Designing an antibody against a Xanthomonadales lumazine-binding protein

The target is a lumazine-binding protein from Xanthomonadales: MNSHRDVLDVAQKYLRGIYIGGSATLHEVFRESARVEDIVTGAFRSRSAAEYIATVASRQSPFAGGEEFAMAPTSITVLGDMAVVTADLRFLGNNYFNVLSFLRDNGRWGIAHKLFGSPRR

The starting antibody Fv, with heavy (HC) and light (LC) chains each numbered sequentially: VH: EVQLVQSGAEVKKPGESLKISCKGSGYSFLGHVTAWVRQMPGKGLEWMGMILAYLSDIRYSPSFQGQVTISADKSITTAYLQWSSLKASDTAMYYCARHGGEGYGSLEYWGQGTLVTVSS VL: DIVMTQTPLSSPVTLGQPASISCRSSQSLVDSNGDNSVSWLQQRPGQPPRLLIYKVSNRASGVPDRFSGSGAGTDFTLKISRVEAEDVGVYYCMQKYDALLTFGGGTKVEIK

Predicted complex (target, then binder):
Amino acid sequence: MNSHRDVLDVAQKYLRGIYIGGSATLHEVFRESARVEDIVTGAFRSRSAAEYIATVASRQSPFAGGEEFAMAPTSITVLGDMAVVTADLRFLGNNYFNVLSFLRDNGRWGIAHKLFGSPRR
Amino acid sequence: EVQLVQSGAEVKKPGESLKISCKGSGYSFLGHVTAWVRQMPGKGLEWMGMILAYLSDIRYSPSFQGQVTISADKSITTAYLQWSSLKASDTAMYYCARHGGEGYGSLEYWGQGTLVTVSS
Amino acid sequence: DIVMTQTPLSSPVTLGQPASISCRSSQSLVDSNGDNSVSWLQQRPGQPPRLLIYKVSNRASGVPDRFSGSGAGTDFTLKISRVEAEDVGVYYCMQKYDALLTFGGGTKVEIK
Repeated sequence: MNSHRDVLDVAQKYLRGIYIGGSATLHEVFRESARVEDIVTGAFRSRSAAEYIATVASRQSPFAGGEEFAMAPTSITVLGDMAVVTADLRFLGNNYFNVLSFLRDNGRWGIAHKLFGSPRR
Repeated sequence: EVQLVQSGAEVKKPGESLKISCKGSGYSFLGHVTAWVRQMPGKGLEWMGMILAYLSDIRYSPSFQGQVTISADKSITTAYLQWSSLKASDTAMYYCARHGGEGYGSLEYWGQGTLVTVSS
Repeated sequence: DIVMTQTPLSSPVTLGQPASISCRSSQSLVDSNGDNSVSWLQQRPGQPPRLLIYKVSNRASGVPDRFSGSGAGTDFTLKISRVEAEDVGVYYCMQKYDALLTFGGGTKVEIK
């Protein structure tokens, strides 16, 4: 089914966006209404996609630092107009696990929610 | 064993094109960042730019933007540096180097260099 | 543009004596983890550069412990505790910030 490929393409574009620190790239994959949530610092944090993207764009990106590209999807589930992708990311001295929720809206897949954690330092 | 093997020395005339190569082996070439570095005769090192072949992401030093083309062939794990029209001022040693997996502040492995001589 | 200024330009040293090379950046080089990412390269005569030190103070594989790095913010130092004949060459500091990699101008270490 083309839906799995379409969702995976958006997820890969998201990973590239994180790696390059690309504001434009990330805005293309996040829905405007999306939230990014975590408790990595020990306190709950909820940011809009725009707030999150600004944070990503303001730091030295993994590519700018010359890091190996060490990010990959680990699972994908598609159910109608919704999907979930999990991914492992290693960059900027940390390991992360992402849970990305997607919606298809007017024929276009976009990230509706990002949940993430760091399973260790 | 990590290796970066560069193409051989070149003697060219102004106005000619040139493409030199850097073949990586013994590591994940596609997932590591490769840089190009110029050393003019008797001078220091100058970063020209870098590429991550897997994503085809390229960055140039402002001094070299529009002066050279950086590219890669994923199937033969080779990075390239290319001029469309050489100048005498392009006479230099050119190195490729690989960043470490953690990136910052490390060009861990270096090619042997390619000497390019451009003269009338 | 970030400028990396190395001093001295030349360091003639008696065998077995220490050498010290300084590198100063035109602006702070703090990475996303709050660390400075400065490296040191050695280029022996007729050879390609070789990584000595990365992330300010970490020795690369196979680098003798007589080489050490230190510094923070804008000021960084490479020290050779006891110079040997094989240490002759040019030493470069290097930093990377926002996709730009900048080298210092080099310091020639030679035996006097």

All structures and outcomes here come from computation, not from measurement.

1. What does HC L30I + HC Y104R do to the starting design? Prediction: the pair is strongly deleterious. HC Leu30, in CDR-H1, has no stable contact, while HC Tyr104, in CDR-H3, rests against target Gln60 and Gly65. Trading that flat ring for a flexible, charged chain may be the problem, but the mutant cannot be placed reliably on the target, and neither mutation is tested alone.

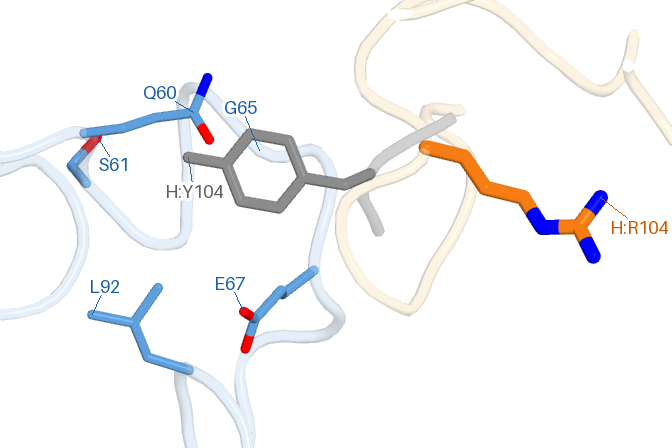
HC Y104R near target Gln60, Gly65 and Glu67, with the old side chain in gray, the new one in orange and target residues in blue. Each close-up shows one of several predicted models, with close polar atoms joined by dashes; the text counts only contacts that most of the models share.

2. How does HC D57E, in CDR-H2, compare with the start? Prediction: it is expected to improve binding. HC Asp57 forms a salt bridge with target Arg16 and touches target Phe63. Glutamate keeps both interactions and also reaches target Ile20. Its extra methylene probably adds nonpolar contact without giving up the charge pairing. This mutant becomes the best design so far.

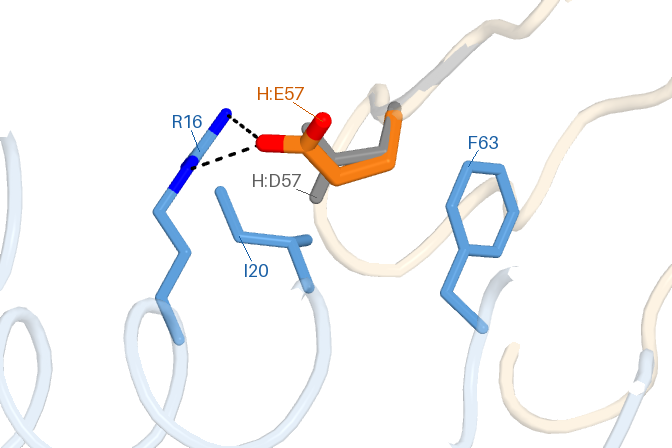
HC D57E with target Arg16, Ile20 and Phe63.

3. What happens when HC V33N + HC M50W is added? Prediction: the calculation strongly disfavors it. HC Val33, in CDR-H1, lies against target Phe63 and Gly66, and HC Met50, in CDR-H2, against target Phe63 and Ala64. The mutant yields no trustworthy binding geometry. A polar amide and a bulky indole may fit this nonpolar patch poorly, though their effects cannot be separated.

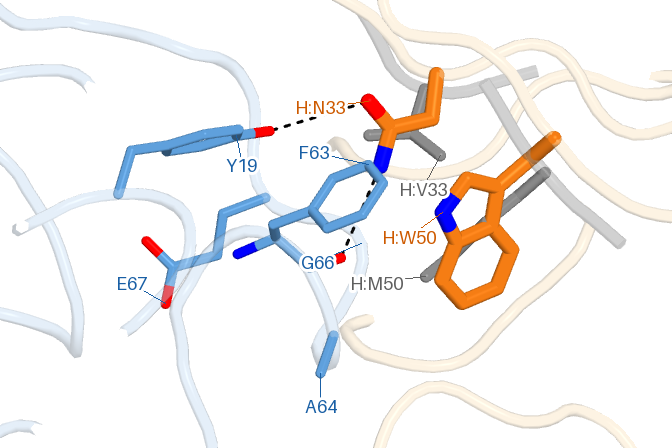
HC V33N + HC M50W around target Tyr19, Phe63, Ala64 and Gly66.

4. What about HC V33L + HC G103D? Prediction: the modelled complex is greatly destabilized. HC Leu33 meets target Phe63 and Gly66 just as valine does. In CDR-H3, HC Gly103 grazes target Gly65, Gly66 and Glu67, whereas aspartate makes no lasting contact. Elsewhere, HC Leu52 loses target Phe63, while HC Tyr104 picks up target Gly66 and Glu67. Leucine may crowd its neighbors, or the new carboxylate may be repelled by target Glu67.

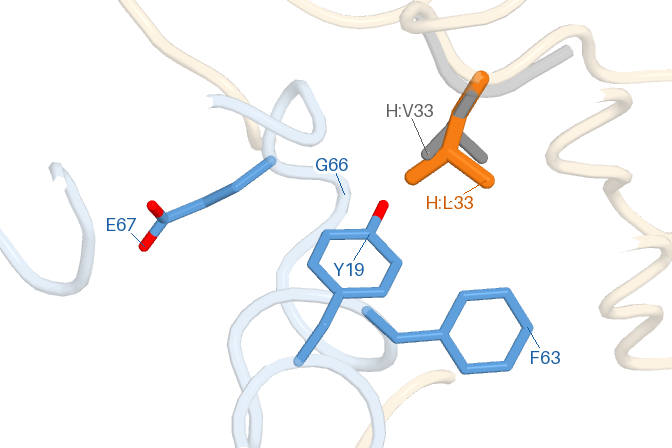
HC V33L beside target Tyr19, Phe63, Gly66 and Glu67.

5. How does HC L55F + LC D98Q fare? Prediction: the pair is computed to strengthen binding. In CDR-H2, HC Phe55 retains leucine's contacts with target Arg16 and Phe69, but drops target Tyr19 and a backbone hydrogen bond to Arg16. In CDR-L3, the backbone of LC residue 98 bonds to target Gln60 with either side chain. An aromatic ring may suit arginine and phenylalanine neighbors, although this pair alone cannot assign credit. Both mutations are carried forward.

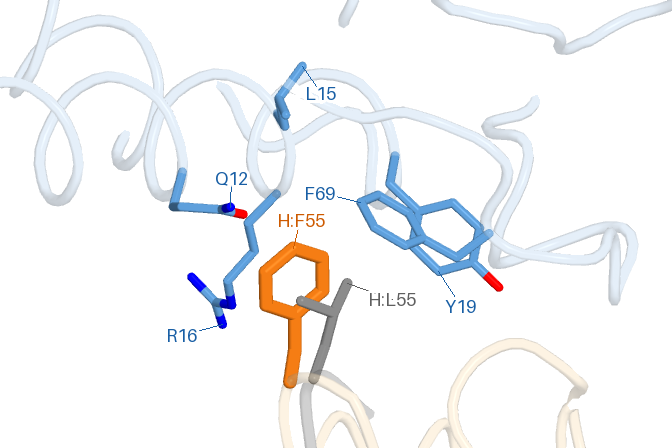
HC L55F among target Arg16, Tyr19 and Phe69.

6. What does the reversion HC F55L do with LC Gln98 left in place? Prediction: it is expected to weaken binding. Leucine regains target Tyr19 and still touches target Arg16 and Phe69, so reaching more residues is not necessarily better. This mutant isolates a preference for phenylalanine, whose broad face plausibly fits the flat guanidinium group and neighboring ring better. HC Phe55 stays.

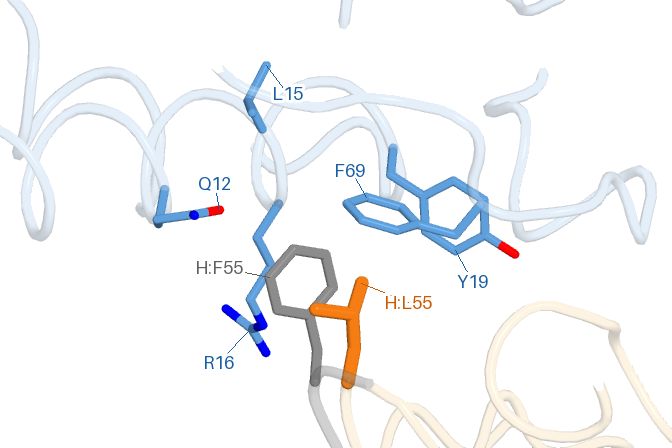
HC F55L among target Arg16, Tyr19 and Phe69.

7. What is the effect of HC Y54F + HC G101I? Prediction: this mutant is deleterious. Without its hydroxyl, HC residue 54 in CDR-H2 still leans on target Phe69 but no longer hydrogen-bonds to target Gln12. In CDR-H3, HC Ile101 preserves glycine's main-chain bond with target Glu68. The missing bond to Gln12 is a reasonable explanation, though a branched residue in place of glycine could also strain the loop.

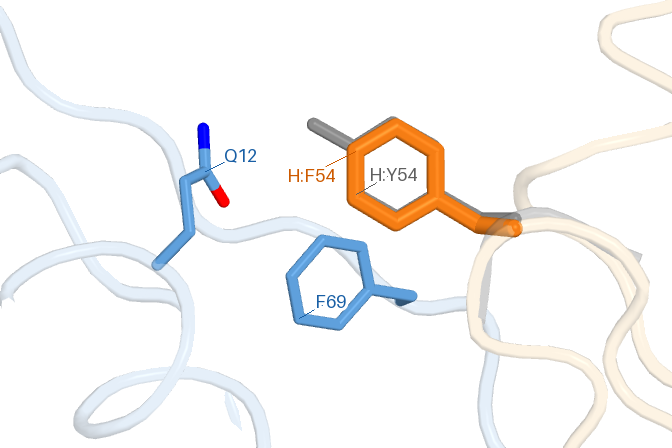
HC Y54F with target Gln12 and Phe69.

8. Where does HC F55D + HC G103K lead? Prediction: it is expected to impair binding severely. The mutant has no dependable placement, so its contacts are unknown. Aspartate removes the ring that lies against target Arg16 and Phe69, and lysine puts a long chain where glycine skims target Gly65 to Glu67. Both new charges look complementary to nearby target residues, but lost packing or crowding may outweigh any attraction.

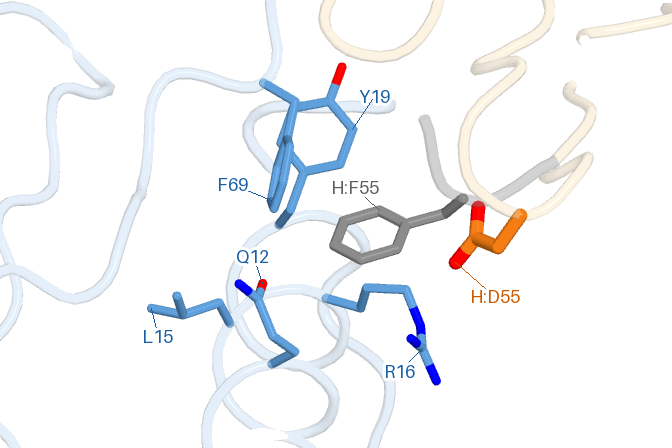
HC F55D near target Leu15, Arg16, Tyr19 and Phe69.

9. What comes of HC G100A + LC D31G? Prediction: the pair is neutral. HC residue 100, in CDR-H3, only brushes target Gly66, Glu67 and Glu68 as either glycine or alanine. LC residue 31, in CDR-L1, has no consistent partner before or after. Adding a methyl and removing a charge seem to matter little at such loosely engaged sites, and neither mutation is kept.

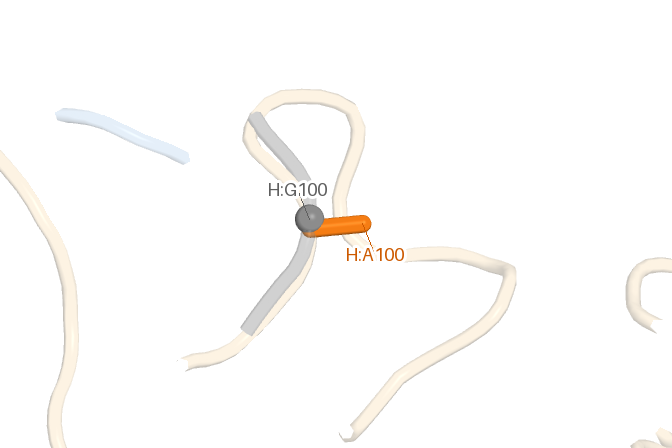
HC G100A, with no target residue close enough to be drawn.

10. How does the design respond to HC G31H + HC E102N? Prediction: computed binding is essentially unchanged. In CDR-H1, HC His31 keeps glycine's backbone-to-backbone hydrogen bond with target Phe69 and adds packing against that residue. In CDR-H3, HC residue 102 stays at the fringe of target Glu67. The added contact and the removal of a like charge bring no net gain, so the best design so far stands.

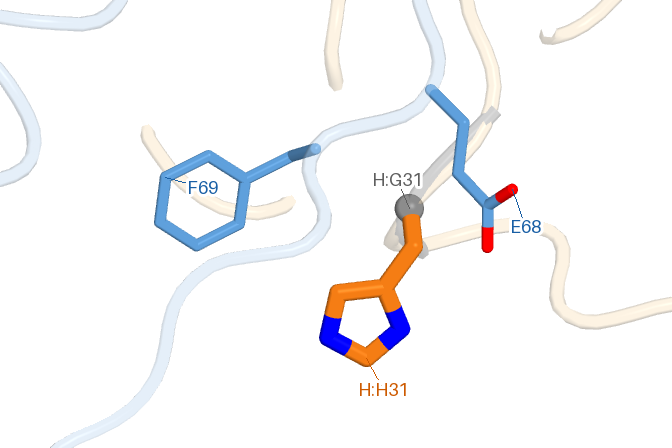
HC G31H next to target Glu68 and Phe69.

11. What does HC G101L + LC S32Y do? Prediction: it is disfavored by the calculation. HC Leu101 presses against target Glu68 but loses the main-chain bond that glycine makes there. In CDR-L1, LC Ser32 scarcely reaches target Arg59, while tyrosine contacts target Leu92 and hydrogen-bonds to the backbone of target Gly93. The lost bond may cost more than these contacts return, though either mutation could be responsible.

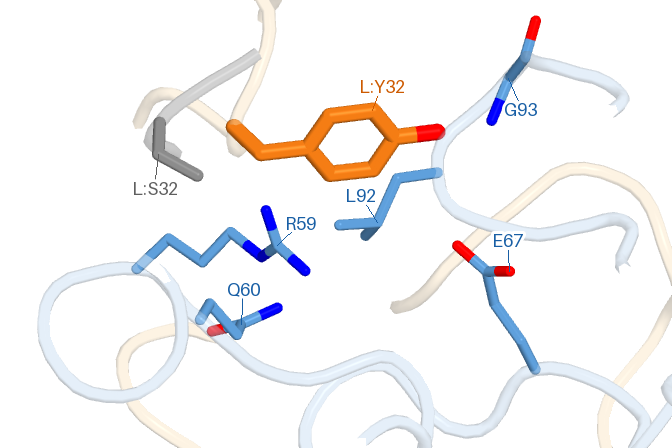
LC S32Y with target Arg59, Leu92 and Gly93.

12. What about HC G31R + HC H99Y? Prediction: the pair is beneficial. HC Arg31 holds the main-chain bond with target Phe69, lies against that residue, and adds hydrogen bonds to the backbone of target Phe69 and Met71. Arginine's long reach and donor groups suit exposed carbonyls. In CDR-H3, HC Tyr99 covers target Gly66 as histidine does, and HC Tyr54 gains packing against target Gln12. The credit belongs to the pair, and both join the best design so far.

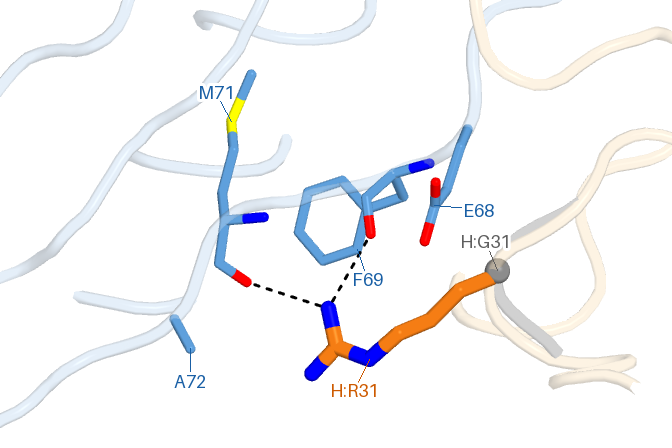
HC G31R alongside target Glu68, Phe69, Met71 and Ala72.

13. What happens with HC R31N alone? Prediction: the calculation has no clear preference. Asparagine keeps both kinds of hydrogen bond to target Phe69, but gives up the packing there and the bond to target Met71. HC Tyr99 gains target Gly65, while HC Tyr54 loses its packing against target Gln12. Arginine's charge and reach therefore appear dispensable, although HC Arg31 is retained.

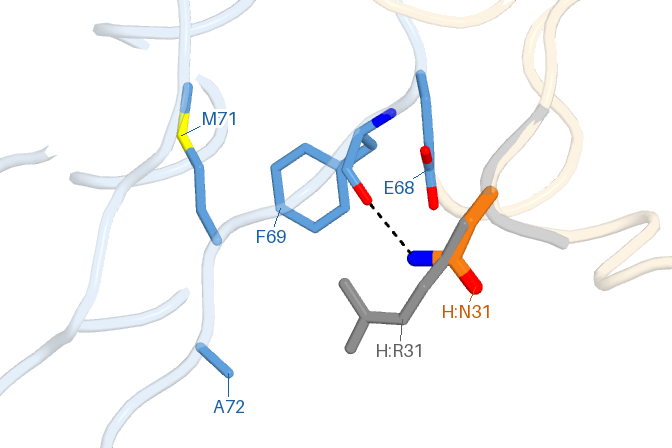
HC R31N alongside target Glu68, Phe69, Met71 and Ala72.

14. How does HC V33N fare on its own? Prediction: it destabilizes the modelled complex. Asparagine maintains valine's contacts with target Phe63 and Gly66 and adds hydrogen bonds to target Tyr19 and the backbone of target Gly66 and Glu67. LC Ser32 also gains a bond to the backbone of target Gln60. However, HC Gly101 loses its main-chain bond with target Glu68. That loss, or the cost of stripping water from an amide, may outweigh the new bonds. Valine stays.

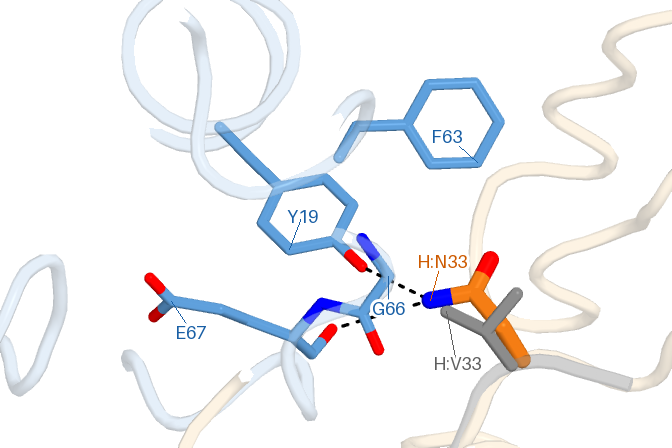
HC V33N beside target Tyr19, Phe63, Gly66 and Glu67.

15. What is the effect of HC Y54T? Prediction: the mutation is computed to impair binding. Tyrosine hydrogen-bonds to target Gln12 and rests against both Gln12 and Phe69, whereas threonine only grazes Phe69. HC Arg31 gains packing and a salt bridge with target Glu68 but loses its bond to target Met71. Threonine has a hydroxyl too, yet is probably too short to do tyrosine's job.

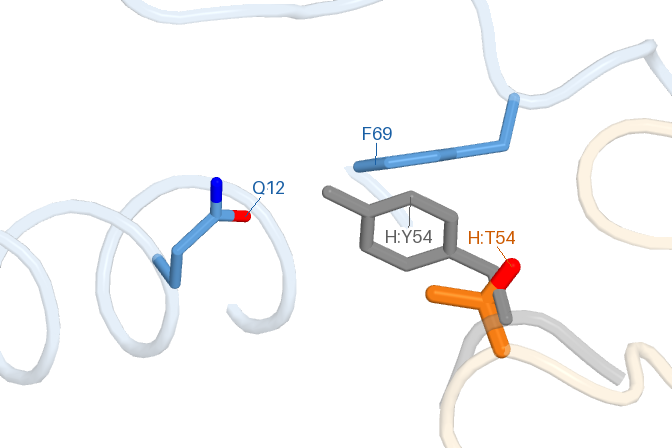
HC Y54T with target Gln12 and Phe69.

16. What does LC Q98T do? Prediction: it is neutral. In the best design so far, LC Gln98 makes only glancing contact with target Gln60, and threonine does the same. This edge position seems indifferent to which of the two polar side chains it carries, and glutamine remains.

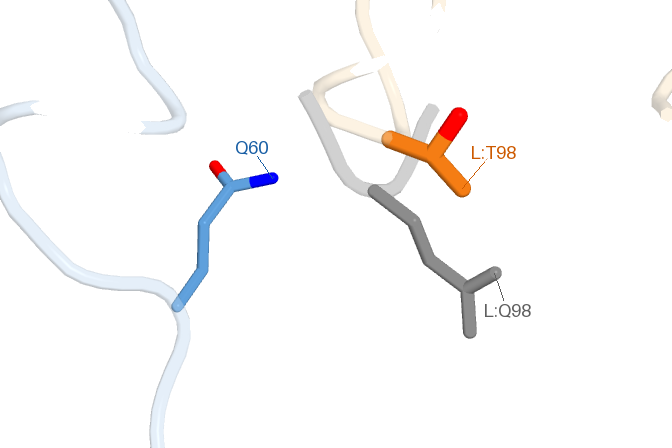
LC Q98T near target Gln60.

The overall best design is mutant 12, which carries HC G31R + HC L55F + HC D57E + HC H99Y + LC D98Q. It has a confidently modelled interface and is predicted to bind far better than the start.

Its sequence is: VH: EVQLVQSGAEVKKPGESLKISCKGSGYSFLRHVTAWVRQMPGKGLEWMGMILAYFSEIRYSPSFQGQVTISADKSITTAYLQWSSLKASDTAMYYCARYGGEGYGSLEYWGQGTLVTVSS VL: DIVMTQTPLSSPVTLGQPASISCRSSQSLVDSNGDNSVSWLQQRPGQPPRLLIYKVSNRASGVPDRFSGSGAGTDFTLKISRVEAEDVGVYYCMQKYQALLTFGGGTKVEIK

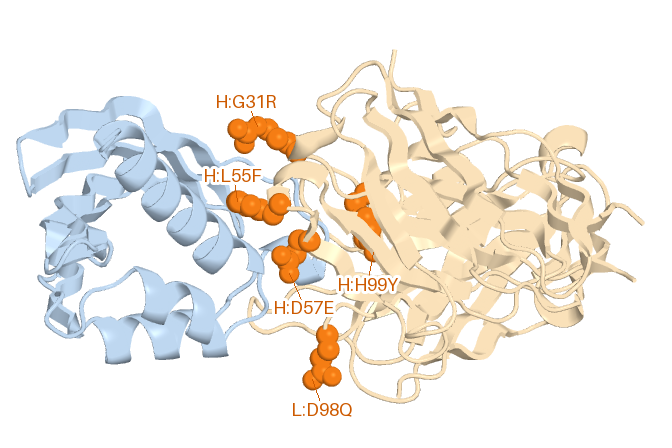
The whole final complex, with the target in pale blue, the binder in pale orange and side chains that differ from the start as orange spheres.

The predictions favor a binder whose heavy chain surrounds target Phe63 and Phe69 with nonpolar groups. HC Val33, Met50 and Leu52 gather at Phe63, helped by HC Arg59, while HC Leu52, Tyr54 and Phe55 meet Phe69. The preferences isolated by single mutations are all on the HC: a small hydrophobic valine over asparagine at 33, a tyrosine long enough to reach target Gln12 at 54, an aromatic ring over leucine at 55, and glutamate over aspartate at 57 to span target Arg16 and Ile20.

Along the target's loop, the favored design has main-chain bonds from HC Arg31 to Phe69 and from HC Gly101 to Glu68. HC Arg31 and Tyr99 are favored together, with asparagine serving about as well at 31. LC Lys96 and Ala99 support the interface at target Gly65 and Ala64, and LC position 98 accepts glutamine or threonine.

The calculation disfavors mutants with bulkier residues at HC 50 or 101, or charges at HC 55, 103 or 104, though each of those warnings comes from paired mutations. Extra hydrogen bonds are no guarantee of better predicted binding, particularly when the backbone pairing with target Glu68 is lost.